# A nanobody against a Bacteroidales DUF1904 protein

A loop tyrosine, offering both an aromatic face and a hydroxyl group, is the landmark of this site on a DUF1904 domain-containing protein from Bacteroidales. All structures and binding effects here are computational predictions, with no experimental measurements behind them.

The target sequence: MPFLRFHAVEKSRLDLVGERLISEIVRTLGCPRETVVIEAIDSSFISGHEQFQAYPFVKVEYFKRPLEQQNAVAKIIFECLKEIGYPESDVYFSFLEKDCYYENGEVIK

The starting nanobody: QVQLQESGGGLVQPGGSLTLSCAASGYTSSIKRMGWFRQAPGKENEGVAAIYRTGGVPTYADSVKGRFTISRDNAKDTVYLRMNSLKPEDTAIYYCASLVRVRGGGYRPDYWGQGTQVTVSS

Structure prediction before any mutation:
């Protein structure tokens, strides 16, 4: 159930690689295709960043996987972004815990 | 060390066009991104456009999108700013700068040029 949150990426450009992102992530993580969530986040930067100068930074949030899979996901994101005109990007990970995810008010099993 | 030199400024009528050049010399191979900035009298410095040395898409401030075009000639280590449909509010000293990546999606200027004056008036 990976959540990919893209900052400083135009949605129209991200759409060009959306299918590739999903397919390569599914192959790498072995997760159902419908559980891959990709968002283009509209960001306004305060002091120290100008939006026209920003480069993408991407938060990946999922249940922790072996480092090999983590590195593969980070590389998939970087290569997709590079292909759509973002030659530099940051990717960082945050891990969900078993007892910290709820569906309709109920903790998942 | 890197030196940057702007040229091509001048006086132009509203609706006119002008092309600025920024020639880089020194250890230029370490520069991955260049930007154009401007400062009008009594105002803060503002970013105008930025370009990567290779790949990537140019970026622009909203105030100049569709009117200005940034480009590069890597063989000459030169970056250009073509300014069309100039307005009086485009009047400023224009600077080029090298950009250093800051982790977390940002850049900061590193080396600056001396500046070139652009004046748009009737």
């Amino acid at each position: 159930m990976p959540f990919l949150r893209f900052h400083a990426v135009e949605k129209s450009r991200l759409d060009l690689v959306g299918e590739r992102l999903i397919s390569e992530i599914v192959r790498t993580l072995g997760c159902p295709r419908e559980t891959v969530v990709i968002e283009a986040i509209d960001s306004s930067f305060i002091s120290g960043h100008e939006q026209f100068q920003a480069y993408p930074f991407v938060k990946v949030e999922y249940f922790k996987r072996p480092l090999e899979q983590q590195n593969a996901v980070a590389k998939i994101i970087f290569e997709c972004l590079k292909e759509i005109g973002y030659p530099e990007s940051d990717v960082y990970f945050s891990f969900l815990e078993k007892d910290c995810y709820y569906e309709n008010g109920e903790v998942i099993k | 060390q890197v030196q940057l030199q702007e040229s091509g400024g001048g006086l132009v009528q509203p609706g006119g066009s002008l092309t600025l050049s920024c020639a880089a010399s020194g250890y230029t191979s370490s520069i991955k991104r260049m930007g154009w900035f401007r400062q009008a009298p009594g105002k803060e410095n503002e970013g105008v456009a930025a370009i990567y040395r290779t790949g990537g898409v140019p970026t622009y401030a909203d105030s100049v999108k569709g009117r200005f075009t940034i480009s590069r000639d890597n063989a000459k280590d030169t970056v250009y700013l073509r300014m069309n449909s100039l307005k009086p509010e485009d009047t400023a000293i224009y600077y080029c700068a090298s950009l250093v990546r800051v982790r977390g999606g940002g850049y900061r200027p590193d080396y600056w040029g001396q500046g070139t004056q652009v004046t748009v008036s009737s």

Numbering runs sequentially along each chain rather than by an antibody scheme. Every mutation is in the binder, and each trial modifies the current lead, initially the starting nanobody.

That tyrosine, the target's Tyr55, faces the binder's CDR3 loop. CDR2 lies against the target's Phe52 and Gly85 to Glu88, while CDR1 reaches the target's Gln53.

## Around the target's Tyr55 and Gln53

What happens with p.Tyr52Gly in CDR2 and p.Arg101Ser in CDR3? The variant ranks far worse, with no reliable binding pose. In the current lead, binder Tyr52 rests on the target's Pro87 and Glu88. Binder Arg101 lies against the target's Tyr55 and Glu88, hydrogen-bonds to Tyr55 and the Ser89 backbone, and forms a salt bridge with Asp90. Such small replacements probably cannot span these gaps, though either could be responsible.

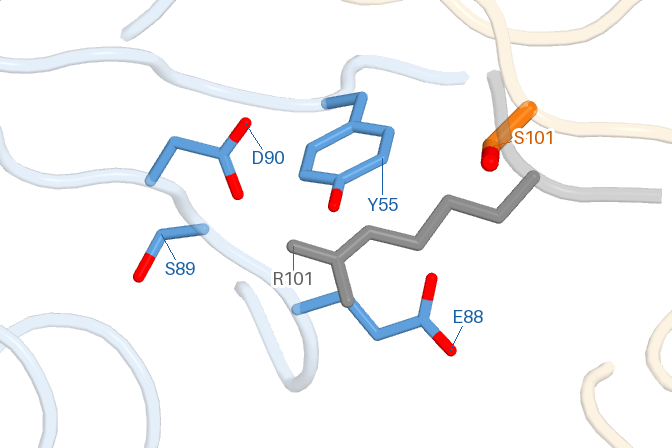
Here p.Arg101Ser appears beside target Tyr55, Glu88, Ser89 and Asp90, with the old side chain gray, the new one orange and target residues blue. The close-ups each come from a single predicted structure, whose polar contacts are dashed; only those that persist from model to model count as bonds in the text.

How does p.Arg33Ala in CDR1 fare alongside p.Leu99Val in CDR3? It ranks far worse, and its placement is uncertain. Binder Arg33 hydrogen-bonds to the backbone of the target's Gln53, which binder Leu99 only grazes. Alanine's side chain cannot donate that bond, making it the likelier culprit.

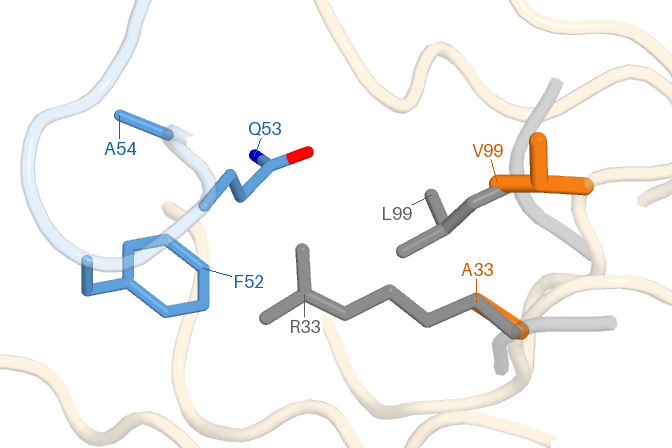
Overlaid on the earlier pose, p.Arg33Ala and p.Leu99Val appear near target Phe52, Gln53 and Ala54.

## The target's Gly85 loop and Tyr55 backbone

What about p.Gly56Ile and p.Val57Tyr in CDR2, with p.Gly106Met in CDR3? Together they rank worse. Binder Ile56 gains packing on the target's Gly85, while Met106, like the glycine before it, only brushes the target. Binder Tyr57 reaches the target's Tyr86 and Ala8 backbone, but gives up valine's packing on Arg13 and its backbone bond with Gly85. That exchange may be a poor one.

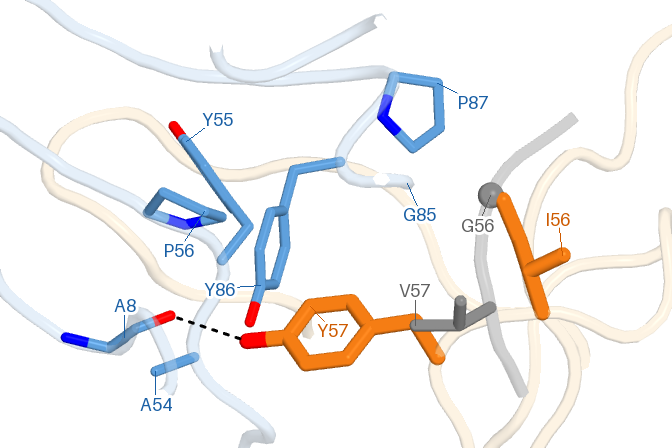
The mutations p.Val57Tyr and p.Gly56Ile are shown with target Ala8, Gly85, Tyr86 and Pro87.

Where do p.Tyr52His and p.Gly105Leu leave the design? It ranks worse. Binder His52 keeps the packing on the target's Pro87 and Glu88, and binder Val57 gains contact with Gly85 and Tyr86. However, CDR3's Leu105 loses glycine's backbone bonds to the target's Tyr55, and neighboring Gly104 lets go of the target's Asp90. This turn may need glycine's flexibility.

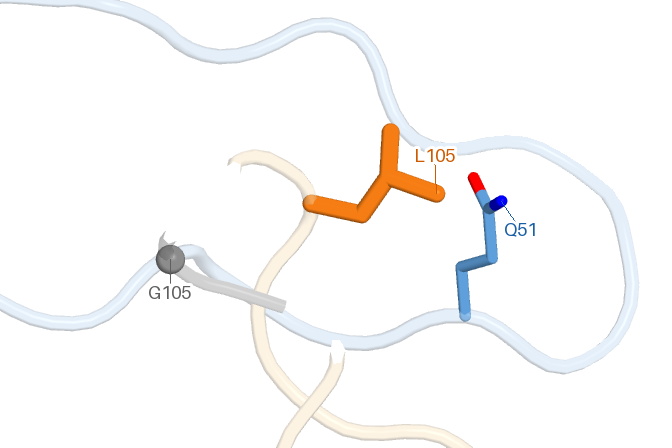
With the old binder overlaid on the new pose, p.Gly105Leu appears near target Gln51.

And the polar pair p.Gly56Ser and p.Gly105Asn? This variant ranks far worse and finds no convincing pose. Binder Gly56 only skims the target's Gly85 and Pro87, whereas binder Gly105 bonds to the target's Tyr55. A side chain at 105 may again disturb the turn, though neither replacement there comes alone.

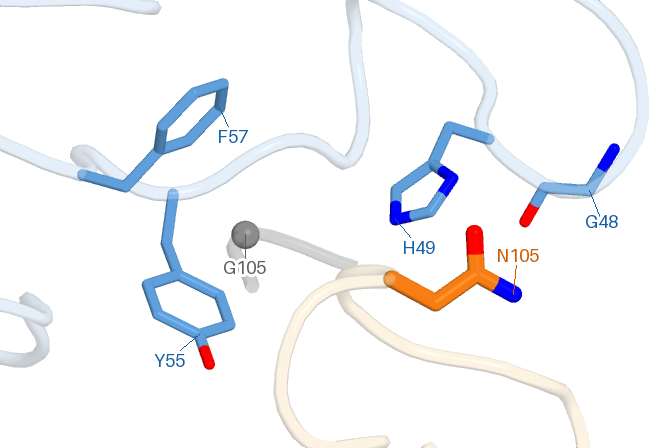
Overlaid on the earlier pose, p.Gly105Asn appears among target Gly48, His49, Tyr55 and Phe57.

## Across the target's Gln53 and Glu88

What comes of combining p.Tyr52Leu, p.Arg101Asn and p.Gly106Leu? The combination ranks better and becomes the current lead, in a shifted pose. Binder Leu52 still covers the target's Pro87 and Glu88, and Leu106 packs on the target's Gln53, adding surface that glycine lacks. Binder Asn101 retains only packing on the target's Tyr55, and binder Gly104 and Gly105 give up some hydrogen bonding to that tyrosine.

Elsewhere, binder Arg33 gains a salt bridge with the target's Glu88, while binder Phe37 and Val57 settle against the target's Phe52 and Gly85, respectively. The gains apparently outweigh the losses, but no single mutation can take the credit.

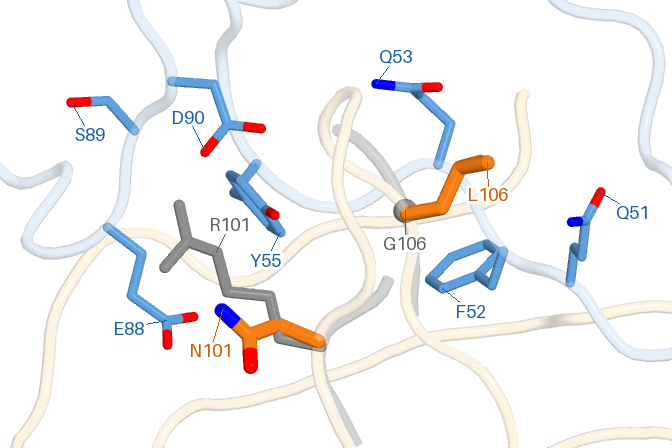
The mutations p.Arg101Asn and p.Gly106Leu are drawn with target Gln53, Tyr55, Glu88 and Asp90.

## The target's Glu50 and the loop beyond it

How does the current lead respond to p.Gly55Asp in CDR2 and p.Pro109Leu in CDR3? The result ranks far worse, without a dependable pose. Binder Gly55 lightly touches the target's Pro87, and binder Pro109 rests on the target's Glu50. Aspartate brings negative charge toward an acidic region, while losing proline may loosen CDR3.

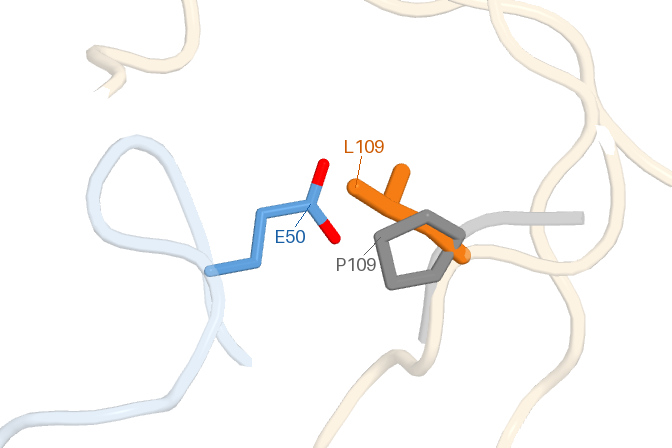
The mutation p.Pro109Leu is shown beside target Glu50.

What if p.Pro109Leu accompanies p.Asn101Phe instead? This pairing also ranks far worse, and no clear pose emerges. Phenylalanine could in principle take over asparagine's packing on the target's Tyr55, but offers no polar partner to the nearby acids. The shared loss of proline beside the target's Glu50 is another possible cause.

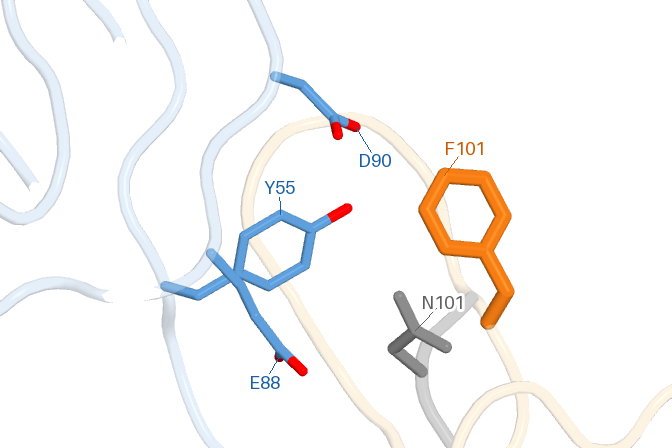
The mutation p.Asn101Phe is shown with target Tyr55, Glu88 and Asp90.

Where does the trio p.Val57Thr, p.Thr59Tyr and p.Pro109Trp land? It ranks far worse, with its docking unresolved. Binder Val57 nestles against the target's Arg13, Gly85 and Tyr86. Also in CDR2, Thr59 packs on the target's Phe52 and Ala54 and bonds to the Ala54 backbone. Added polarity at 57, crowding at 59 or another loss of Pro109 could each contribute.

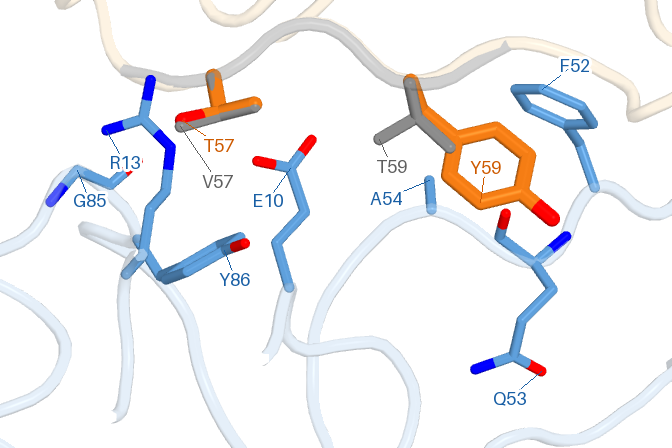
Overlaid on the earlier pose, p.Thr59Tyr and p.Val57Thr appear with target Arg13, Phe52, Ala54, Gly85 and Tyr86.

What do p.Gly104His and p.Leu106Trp do in CDR3? They rank far worse, leaving no trustworthy pose. Binder Gly104 uses its backbone to bond with the target's Gln53 and Asp90, and binder Leu106 leans on that same Gln53. The rings may be too bulky for so close an approach.

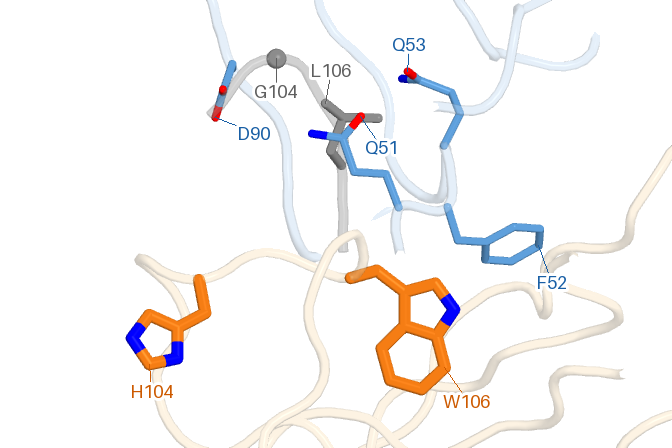
Overlaid on the earlier pose, p.Leu106Trp and p.Gly104His appear with target Gln51, Gln53 and Asp90.

Further along CDR3, what follows from p.Tyr107Ala and p.Arg108Lys? The design ranks far worse and cannot be placed with confidence. Binder Tyr107 pairs backbones with the target's Phe52, covers Ala54 and Tyr55, and hydrogen-bonds to Glu88. Binder Arg108 merely grazes the target's Glu50, and lysine preserves its charge, so the missing tyrosine side chain is the stronger suspect.

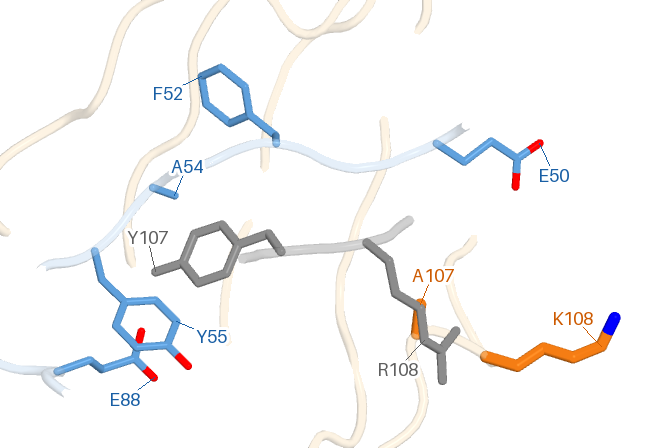
Overlaid on the earlier pose, p.Tyr107Ala and p.Arg108Lys appear with target Glu50, Phe52, Ala54, Tyr55 and Glu88.

## The target's Pro87, Glu88 and Asp90

What is the net effect of p.Arg33Ala, p.Val57Ile and p.Pro109Arg? The variant ranks far worse despite new contacts. Binder Arg109 gains a salt bridge and a backbone bond with the target's Glu50, and binder Ile57 keeps most of valine's contacts. But binder Ala33 loses the salt bridge to the target's Glu88, while binder Phe37 and Val102 release the target's Phe52 and Tyr55, respectively. The new charge pair seems insufficient compensation.

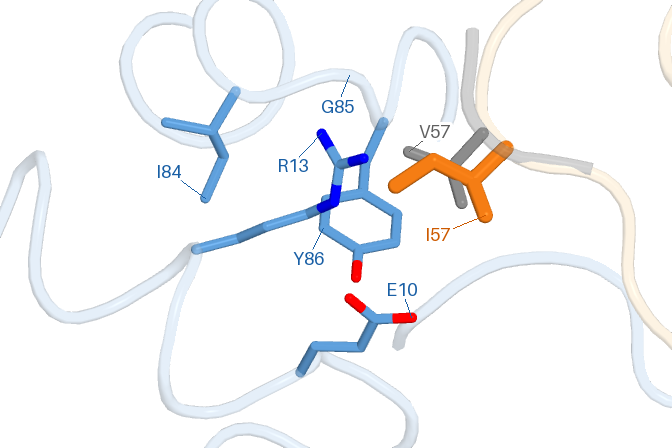
The mutation p.Val57Ile is drawn with target Arg13, Ile84, Gly85 and Tyr86.

How about p.Arg33Leu, p.Leu52Tyr and p.Leu99Val? This set ranks far worse, with no credible pose. Binder Leu99 has no lasting target contact, and tyrosine at 52 packs on the target's Pro87 and Glu88 in the starting design. Suspicion therefore falls on binder Leu33, which cannot pair with Glu88's charge.

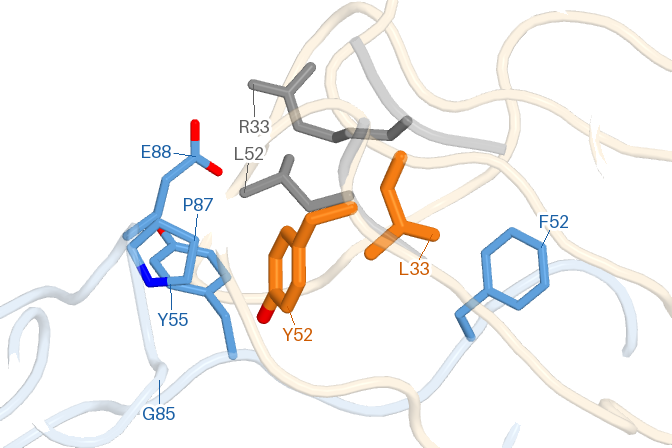
The mutations p.Leu52Tyr and p.Arg33Leu are shown with target Phe52, Pro87 and Glu88.

What changes with p.Leu52Ile and CDR3's p.Val102Thr? The design ranks about the same, so the current lead stays. Isoleucine preserves the packing on the target's Pro87 and Glu88. Binder Thr102 loses valine's backbone bond to the target's Tyr55, but binder Arg103 picks one up, perhaps compensating. Binder Gly104 also releases the target's Gln53.

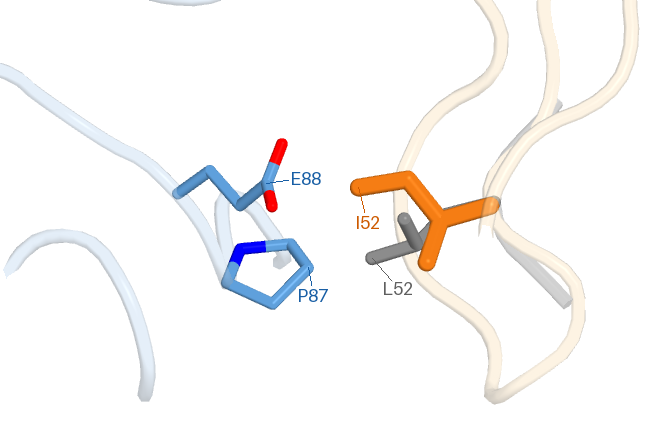
The mutation p.Leu52Ile is shown against target Pro87 and Glu88.

Suppose p.Arg33Leu and p.Leu52Tyr come with p.Leu106Gly: what then? They rank far worse, and the pose is indeterminate. Binder positions 52 and 106 revert to their starting residues, removing leucine's surface from the target's Gln53. The charge facing the target's Glu88 also disappears from binder position 33, a plausible common cause with its earlier replacements.

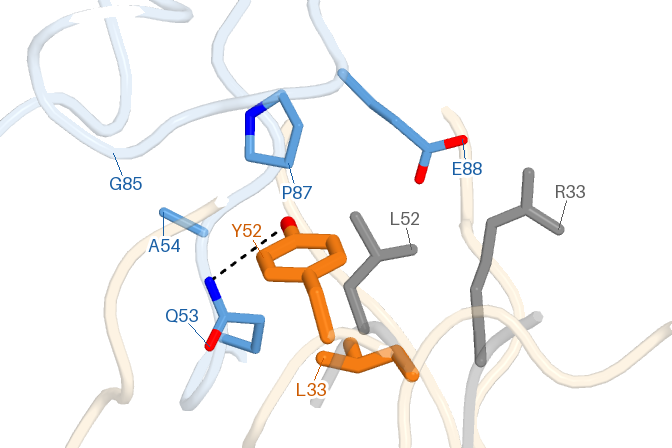
The mutations p.Leu52Tyr and p.Arg33Leu appear with target Gln53, Gly85, Pro87 and Glu88.

How do p.Asn101Arg and p.Val102Ile compare? The pair ranks better and is carried forward. Binder Arg101 keeps the packing on the target's Tyr55 and regains its hydrogen bonds to Tyr55 and the Ser89 backbone, its packing on Glu88 and its salt bridge with Asp90. Binder Ile102 loses the backbone bond to the target's Tyr55, and binder Gly104 loses its bond to the target's Gln53. Arginine's reach and charge probably drive the gain, although it is not tested alone.

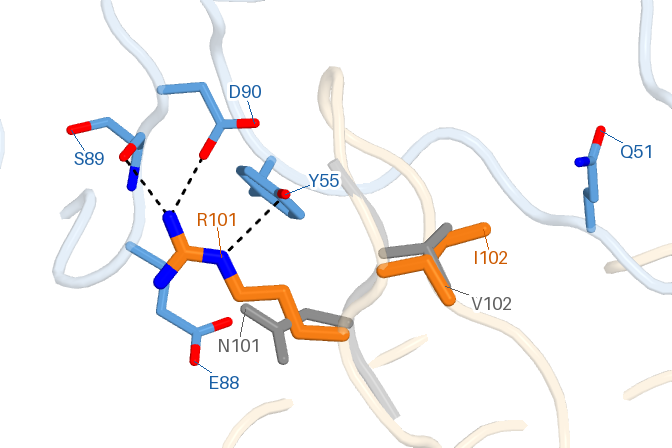
The mutations p.Asn101Arg and p.Val102Ile are drawn with target Gln51, Tyr55, Glu88, Ser89 and Asp90.

## What this target asks of a binder

This last design is the best overall. Carrying p.Tyr52Leu, p.Val102Ile and p.Gly106Leu, it ranks far better than the start and has a confidently predicted interface.

Its sequence: QVQLQESGGGLVQPGGSLTLSCAASGYTSSIKRMGWFRQAPGKENEGVAAILRTGGVPTYADSVKGRFTISRDNAKDTVYLRMNSLKPEDTAIYYCASLVRIRGGLYRPDYWGQGTQVTVSS

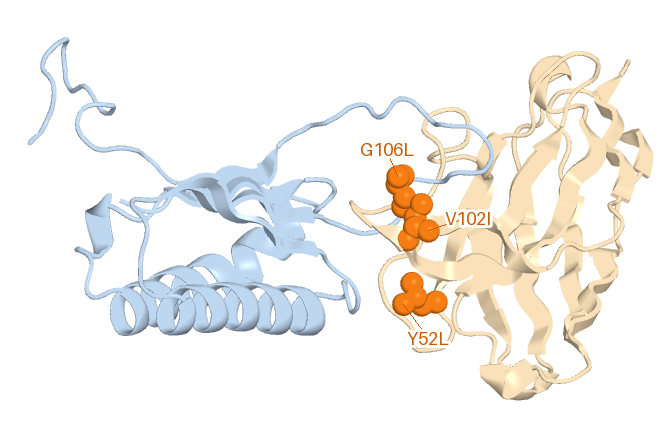
The final complex shows the target in pale blue, the binder in pale orange and side chains that differ from the start as orange spheres.

The predictions favor long, positive side chains facing the target's acids: binder Arg33 for Glu88, and binder Arg101 for Asp90. Around the target's Tyr55, they favor the binder's Tyr107 ring and glycines at 104 and 105, whose backbones hydrogen-bond to the target.

Moderate nonpolar side chains suit the surrounding patches. These are leucine or isoleucine at binder position 52 against the target's Pro87, valine at 57 against its Arg13, Gly85 and Tyr86, and leucine at 106 against its Gln51 and Gln53. Binder Thr59 supplies a compact polar contact at the target's Ala54, and binder Pro109 rests on its Glu50.

Since the mutations come in groups, the cautions remain inferences. The predictions favor designs that avoid replacing the binder's Arg33, Tyr107 or Pro109, adding side chains at 104 or 105, or placing large rings at 57, 59 or 106.